# Editing a minibinder against a Gemmatimonas four helix bundle protein

The target is a four helix bundle protein from Gemmatimonas.

Target sequence: MGALPFGMPNHFDLRVYDAACQLSTVVIDSLDHCECNRVPGLRAQLISSVGSIAANTSEGAGRGTTAQFLNQLRIALGSANETRTHLMRARNEARLPTKPYFLCDSKALVTARMLASLIRRIEEDEARKKNERS

Starting binder sequence: MSKEELIKKLLSAIERLKKLAEKEPTEETTEEGFKILKEIRDIIQEMLDDLTDEEVEDFIKGYKDFLDAQEAGDKEKMKEAVEELLEAYEKITQ

Backbone model:
């Protein structure tokens, strides 16, 4: 009954997945305000990195061991940070306006912080379970 | 929603964040912080046409500073970030 909650939703896990999905929406919408063709590959990189966040949050929750879940969450965190990098490139090099940039970057930052917090919580829970079993 | 109603909701959310910043950092307070910051962001998003870029940037700074402080578990920096948000709020109500 104290089994590992792979794929088992809890309040925090649902909020992270929801955050990643909302981020994808605002990033895709922001592309209408961006001259992304000025920077080769930028549109594809943005779509790919933001899509990777939700995908890695969803896949980890449904599969494998705690270690596999943590690995997927770490990939999602890296993708959130990559999305922030590409958003800054869009602003600096492809004329993304300040307000669309704010909408996207603020969601990406919150998503990254939520992922970091979830990873830390799982690591702490695993350390506690290890100590209690011994 | 009217600008006046949004401004009242914004102050209410910032005041709740202020009370949160006085508590010891825990998993529960961290989750509540994310929730309140999302509320603040949603309010600013609805008001974007009524704000200057400078006013938006002021909220970005306070917003980011709170998230960074919360991740670090730094109560004093969380309180400072709340004061930044209150200052941004006061500018838009003047």
């Amino acid at each position: 009954m104290g089994a590992l909650p792979f794929g088992m939703p809890n309040h925090f896990d649902l909020r992270v997945y929801d955050a990643a999905c909302q981020l994808s929406t605002v990033v895709i919408d922001s592309l209408d305000h961006c001259e992304c063709n000025r920077v080769p590959g930028l549109r594809a990189q943005l779509i790919s990195s933001v899509g990777s966040i939700a995908a890695n949050t969803s896949e980890g929750a449904g599969r494998g061991t705690t270690a596999q879940f943590l690995n997927q969450l770490r990939i999602a965190l890296g993708s959130a940070n990559e999305t922030r990098t590409h958003l800054m490139r869009a602003r600096n090099e492809a004329r993304l306006p300040t307000k669309p940039y704010f909408l996207c970057d603020s969601k990406a930052l919150v998503t990254a912080r939520m992922l970091a917090s979830l990873i830390r919580r799982i690591e702490e829970d695993e350390a506690r379970k290890k100590n209690e079993r011994s | 929603m009217s600008k006046e109603e949004l401004i009242k909701k914004l102050l209410s959310a910032i005041e709740r964040l202020k009370k949160l910043a006085e508590k010891e950092p825990t998993e529960e307070t961290t989750e509540e912080g994310f929730k309140i910051l999302k509320e603040i962001r949603d309010i600013i998003q609805e008001m974007l046409d009524d704000l200057t870029d400078e006013e938006v940037e002021d909220f970005i700074k306070g917003y980011k500073d709170f998230l960074d402080a919360q991740e670090a578990g730094d109560k004093e920096k969380m309180k400072e970030a709340v004061e930044e948000l209150l200052e941004a709020y006061e500018k838009i109500t003047q």

Every structure and outcome here is computed, so each verdict reflects a prediction and not an experiment.

## F34->D

The binder's F34, in its second helix, rests against target F12, R113, M114 and S117. Does aspartate here reduce the binder's hold?

Yes, the predicted hold is reduced, and no reliable binding pose emerges. A small charged group probably cannot replace a ring covering this partly nonpolar patch.

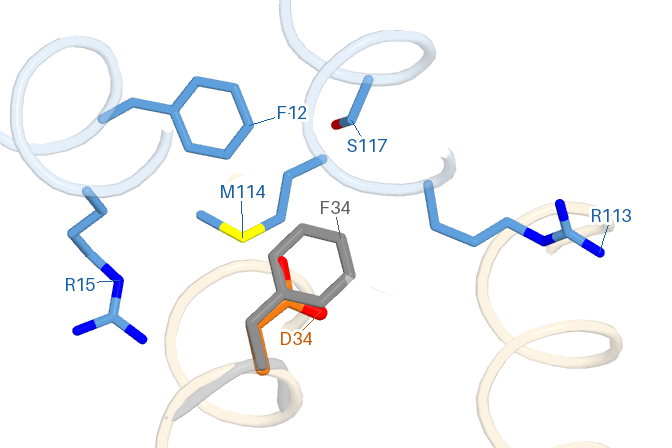
F34->D, overlaid on the earlier pose, near target F12, R113, M114 and S117, with the old side chain gray, the new one orange and target residues blue. Only one of the repeated predictions is pictured each time, with dashes for its possible hydrogen bonds; the description keeps to bonds found in a majority of the models.

## E31->A/R41->Q/L51->E/E57->P

Binder E31 and E57 form salt bridges with target R121 and R91, R41 hydrogen-bonds to target L103 and S106, and L51's backbone bonds to target K99. Does this variant gain or lose affinity?

It loses predicted affinity, and its placement is uncertain. Removing salt bridges and putting proline in a helix could both hurt, but the effects cannot be separated.

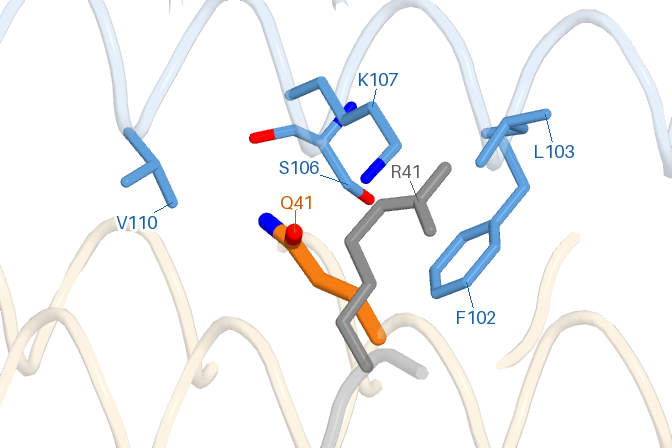
R41->Q beside target F102, L103, S106 and K107.

## E27->Q/K35->S/D53->N/K64->W

On the binder, E27 pairs with target R121, D53 touches target T98, K64 lies against target L109, and K35 has no lasting partner. Gain, loss or no change?

A predicted loss, with no dependable pose. Neutralizing E27 or adding tryptophan's bulk might be responsible, though neither is tested alone.

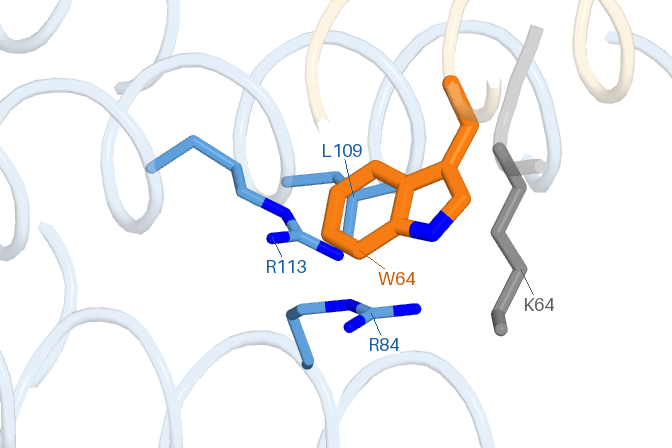
K64->W near target R84, L109 and R113.

## E31->L/R41->K/D53->R/K64->E

Binder E31 meets target F12 and R121, R41 lies along target L103 and K107, and D53 and K64 touch target T98 and L109. Is this variant an improvement?

No, it is a predicted step backward, and the complex is unresolved. Trading away acids beside an arginine- and lysine-rich target is one plausible cause.

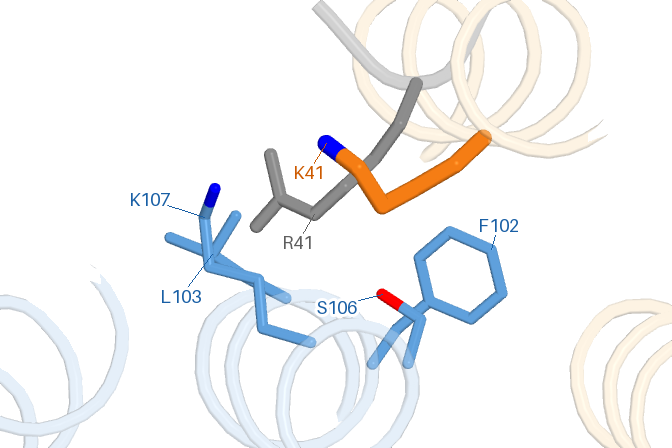
R41->K beside target F102, L103, S106 and K107.

## F34->E

Glutamate now replaces the binder ring that covers target F12, R113, M114 and S117. True or false: does this make a weaker binder?

True, it is predicted to be weaker, with no trustworthy pose. Both acids fare poorly, suggesting that nonpolar coverage matters more here than a charge opposite to target R113.

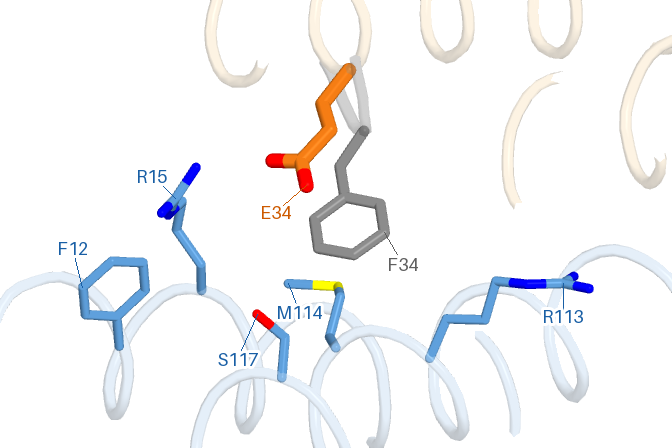
F34->E among target F12, R113, M114 and S117.

## E31->L/L48->R/D53->W/Y63->T

Binder E31 pairs with target R121, L48 leans on target K99 and L103, D53 touches target T98, and Y63 meets target S106. Would these edits mature affinity?

No, they erode predicted affinity and leave the docking unsettled. Arginine beside target K99 may be repelled, but any of the edits could contribute.

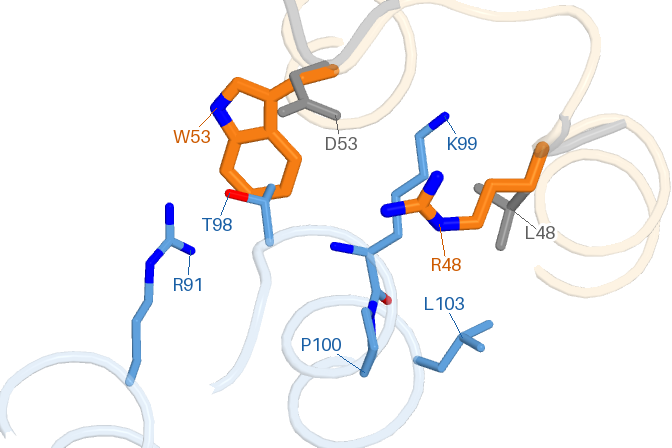
D53->W and L48->R, overlaid on the earlier pose, near target R91, T98, K99 and L103.

## L48->F

Binder L48, late in the second helix, touches target K99 and L103 and hydrogen-bonds to K99 through its backbone. Does phenylalanine loosen the hold?

No, the predicted hold becomes firmer. F48 keeps the backbone bond and lies against target K99 and F102, where a larger nonpolar side chain probably fits better. The gain comes even though binder R41 loses its hydrogen bonds to target L103 and S106. This variant becomes the running best.

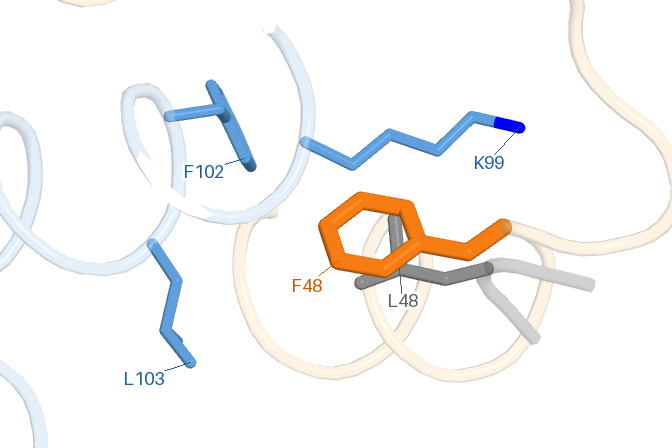
L48->F beside target K99, F102 and L103.

## E57->D

Binder E57, in the third helix, forms a salt bridge with target R91 and touches target T98. Does the shorter acid gain or lose affinity?

It loses predicted affinity against the running best, and no reliable pose remains. The charge is unchanged, and the contacts do not explain the loss. Aspartate's lower preference for helices might play a part.

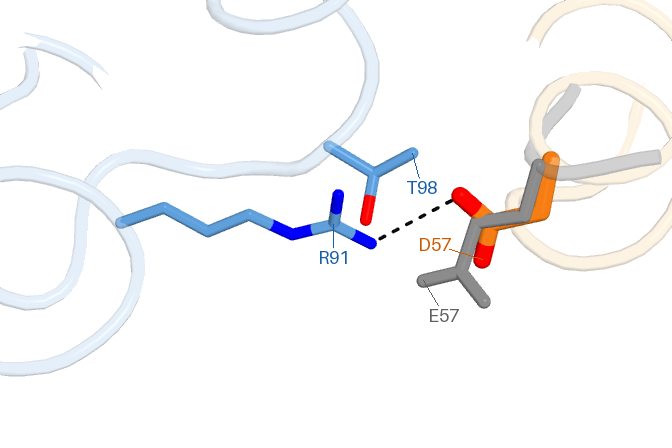
E57->D near target R91 and T98.

## R41->I

Midway along the second helix, binder R41 touches target F102, S106 and K107, bringing its positive charge close to that lysine's. Gain, loss or no change with isoleucine?

A large predicted gain. I41 nestles against target S106 and K107, while binder D42 gains a salt bridge with K107 and binder Y63 a hydrogen bond to the S106 backbone. Replacing a repelled charge with a compact nonpolar group likely explains the benefit, which survives the loss of binder E57's bridge to target R91. I41 joins F48 in the running best.

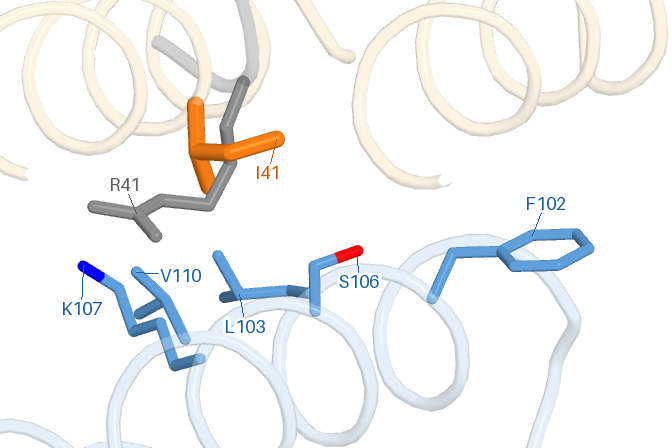
R41->I beside target F102, S106 and K107.

## F34->I/F48->D/I60->H/L67->A

These binder residues are all nonpolar: F34 spans the patch around target F12 and M114, F48 meets target K99 and L103, I60 touches target F102, and L67 covers target L109, V110 and R113. Is the variant an improvement over the running best?

No, the prediction is a step backward. I34 reaches only target R113, D48 gives up target L103, and A67 loses target V110. H60 gains a hydrogen bond to target D105, but the combined loss of nonpolar coverage probably outweighs it.

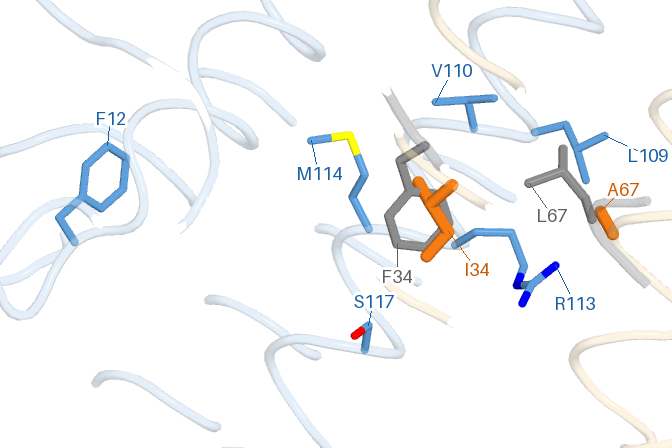
F34->I and L67->A near target F12, L109, V110, R113 and M114.

## F48->I/E57->K/K64->E/E71->V

Binder F48 touches target K99 and L103, E57 lies against target F102, and K64 and E71 form salt bridges with target D105 and R120. True or false: is the edited binder weaker?

True, it is predicted to be much weaker. I48 keeps the same partners, but K57 sits near target R91, E64 sits near target D105, and V71 only grazes target R113. Lost salt bridges and new like-charge pairings are the likely joint cause.

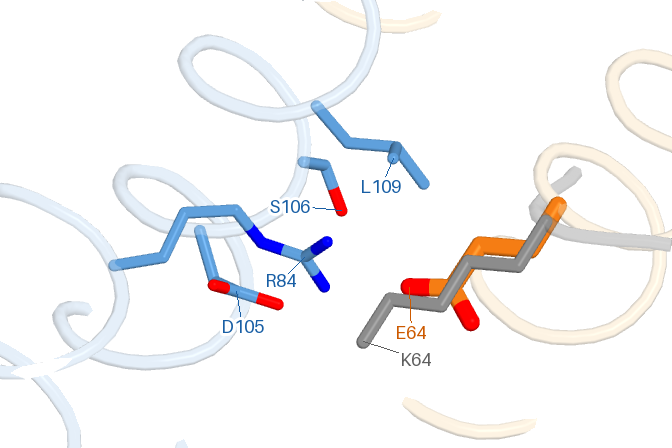
K64->E near target R84, D105 and L109.

## K79->Q

Binder K79, in the fourth helix, makes no persistent contact with the target. Would glutamine count as an affinity-maturing edit?

No, predicted affinity stays about flat. Q79 also finds no steady partner, which presumably explains the indifference. The running best keeps K79.

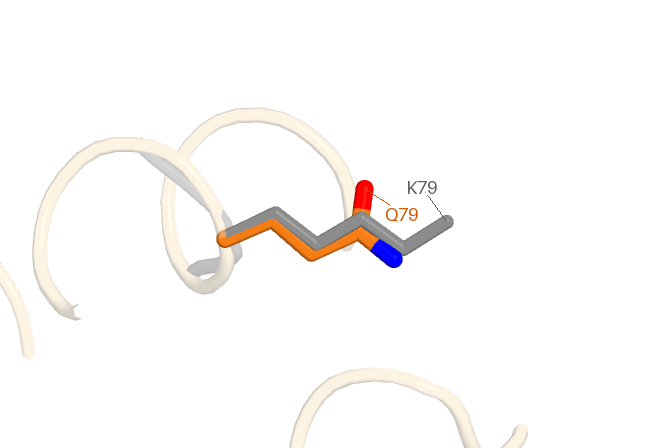
K79->Q, with no target residue close enough to draw.

## F34->L/K38->E/I41->Q/E57->D

Binder F34 covers target F12, V110, R113, M114 and S117, K38 touches target V110, I41 meets target S106 and K107, and E57 meets target F102. Do these edits reduce the hold?

Yes, the predicted hold is greatly reduced. E38 and D57 form salt bridges with target R15 and R91, but binder E31 loses its own bridge to R15. L34 retains only target R113 and M114, and Q41 shifts from target K107 toward F102. New charge pairs apparently cannot offset poorer nonpolar contact, although no edit is isolated.

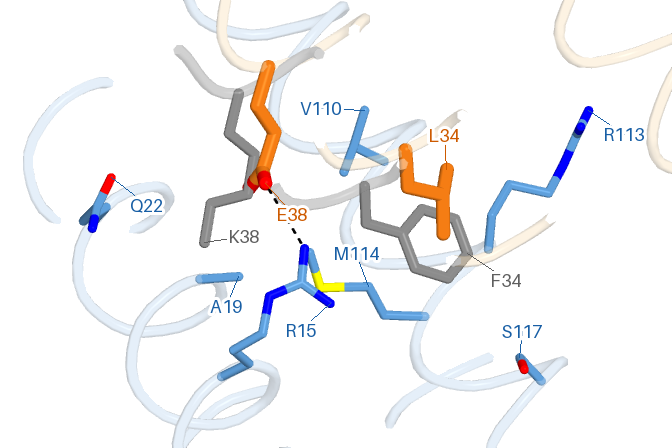
F34->L and K38->E near target R15, V110, R113 and M114.

## I44->V/Q45->E/I60->R/Y63->I

Binder I44 has no steady partner, Q45 touches target L103, I60 rests on target F102, and Y63 hydrogen-bonds to the backbone of target S106. Does this variant gain or lose affinity?

It gains predicted affinity. R60 lies along target Y101 and F102 and forms a salt bridge with target D105, while E45 stays against target L103. Binder V44, I63, I41 and F48 all now touch target F102. Closer enclosure of that ring and the new charge pair may both help, but the credit belongs to the set. All four edits enter the running best.

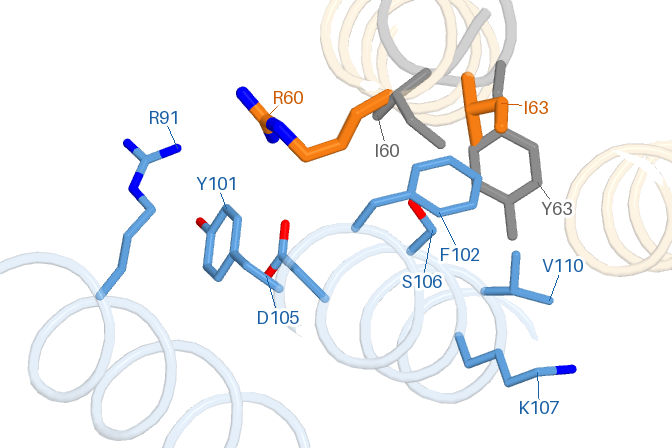
I60->R and Y63->I near target Y101, F102, D105 and S106.

## F48->Y

Binder F48 lies against target K99 and F102, with its backbone bonded to K99. Gain, loss or no change from adding a hydroxyl?

Essentially no predicted change. Y48 keeps those contacts and adds a hydrogen bond to the backbone of target K99, which may merely replace a bond to water. F48 stays in the running best.

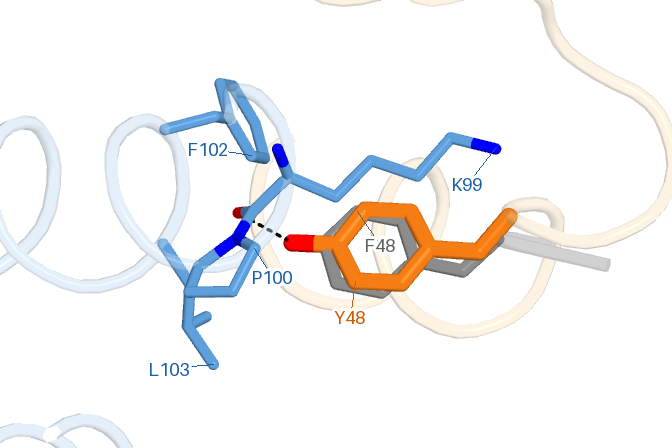
F48->Y beside target K99, F102 and L103.

## F48->M

A flexible side chain now replaces the binder ring that meets target K99 and F102. Is methionine an improvement over the running best?

No, it is predicted to be on par. M48 keeps the backbone bond and its contact with target K99 but leaves target F102. With other binder residues surrounding F102, a ring here seems dispensable. F48 is retained.

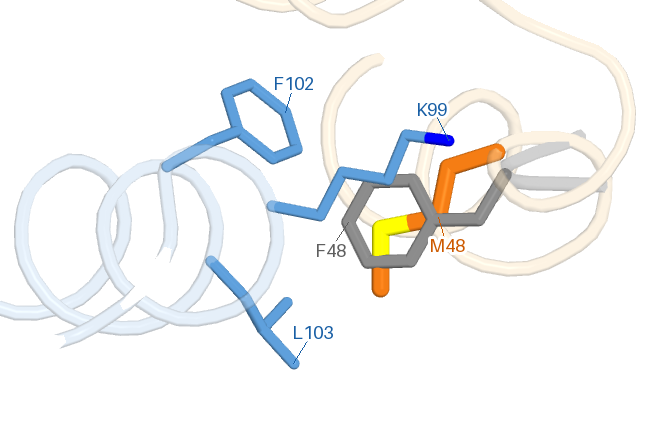
F48->M beside target K99, F102 and L103.

## What this target wants from a binder

The best design carries R41->I/I44->V/Q45->E/L48->F/I60->R/Y63->I. Its modelled interface is confident, and it is predicted to bind far better than the start.

Final binder sequence: MSKEELIKKLLSAIERLKKLAEKEPTEETTEEGFKILKEIIDIVEEMFDDLTDEEVEDFRKGIKDFLDAQEAGDKEKMKEAVEELLEAYEKITQ

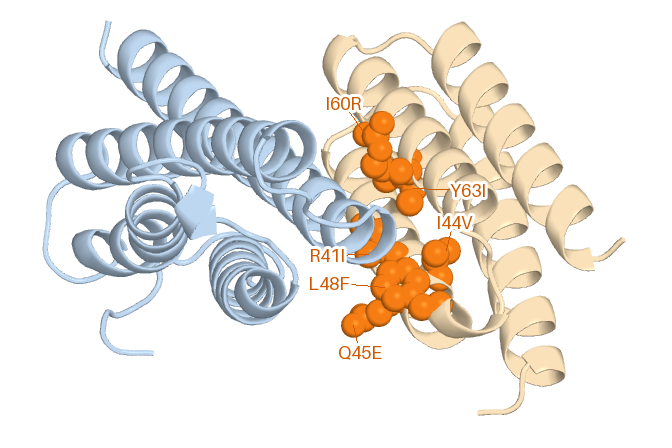
The final complex, with the target pale blue, the binder pale orange and the side chains that differ from the start as orange spheres.

The predictions favor nonpolar coverage from the binder's second and third helices. Binder position 34 does best with phenylalanine, spread over target F12, V110, R113, M114 and S117, while binder L67 covers target L109 and V110. Binder I41, V44, F48, V56 and I63 gather around target F102. Isoleucine at binder position 41 gives the largest gain from a single edit, and position 48 accepts phenylalanine, tyrosine or methionine about equally.

Around these patches, the favored design matches the target's charges. Binder E27 and E31 pair with target R121, E31 also with target R15, D42 with target K107, D68 with target R113 and E71 with target R120. Binder R60 answers the acidic target D105.

The predictions argue against acids at binder position 34, aspartate at 57 and a positive charge at 41 beside target K107. Less directly, since the evidence comes from combined edits, they discourage placing like charges together or shrinking the nonpolar side chains at 34 and 67, even when new polar contacts appear in exchange.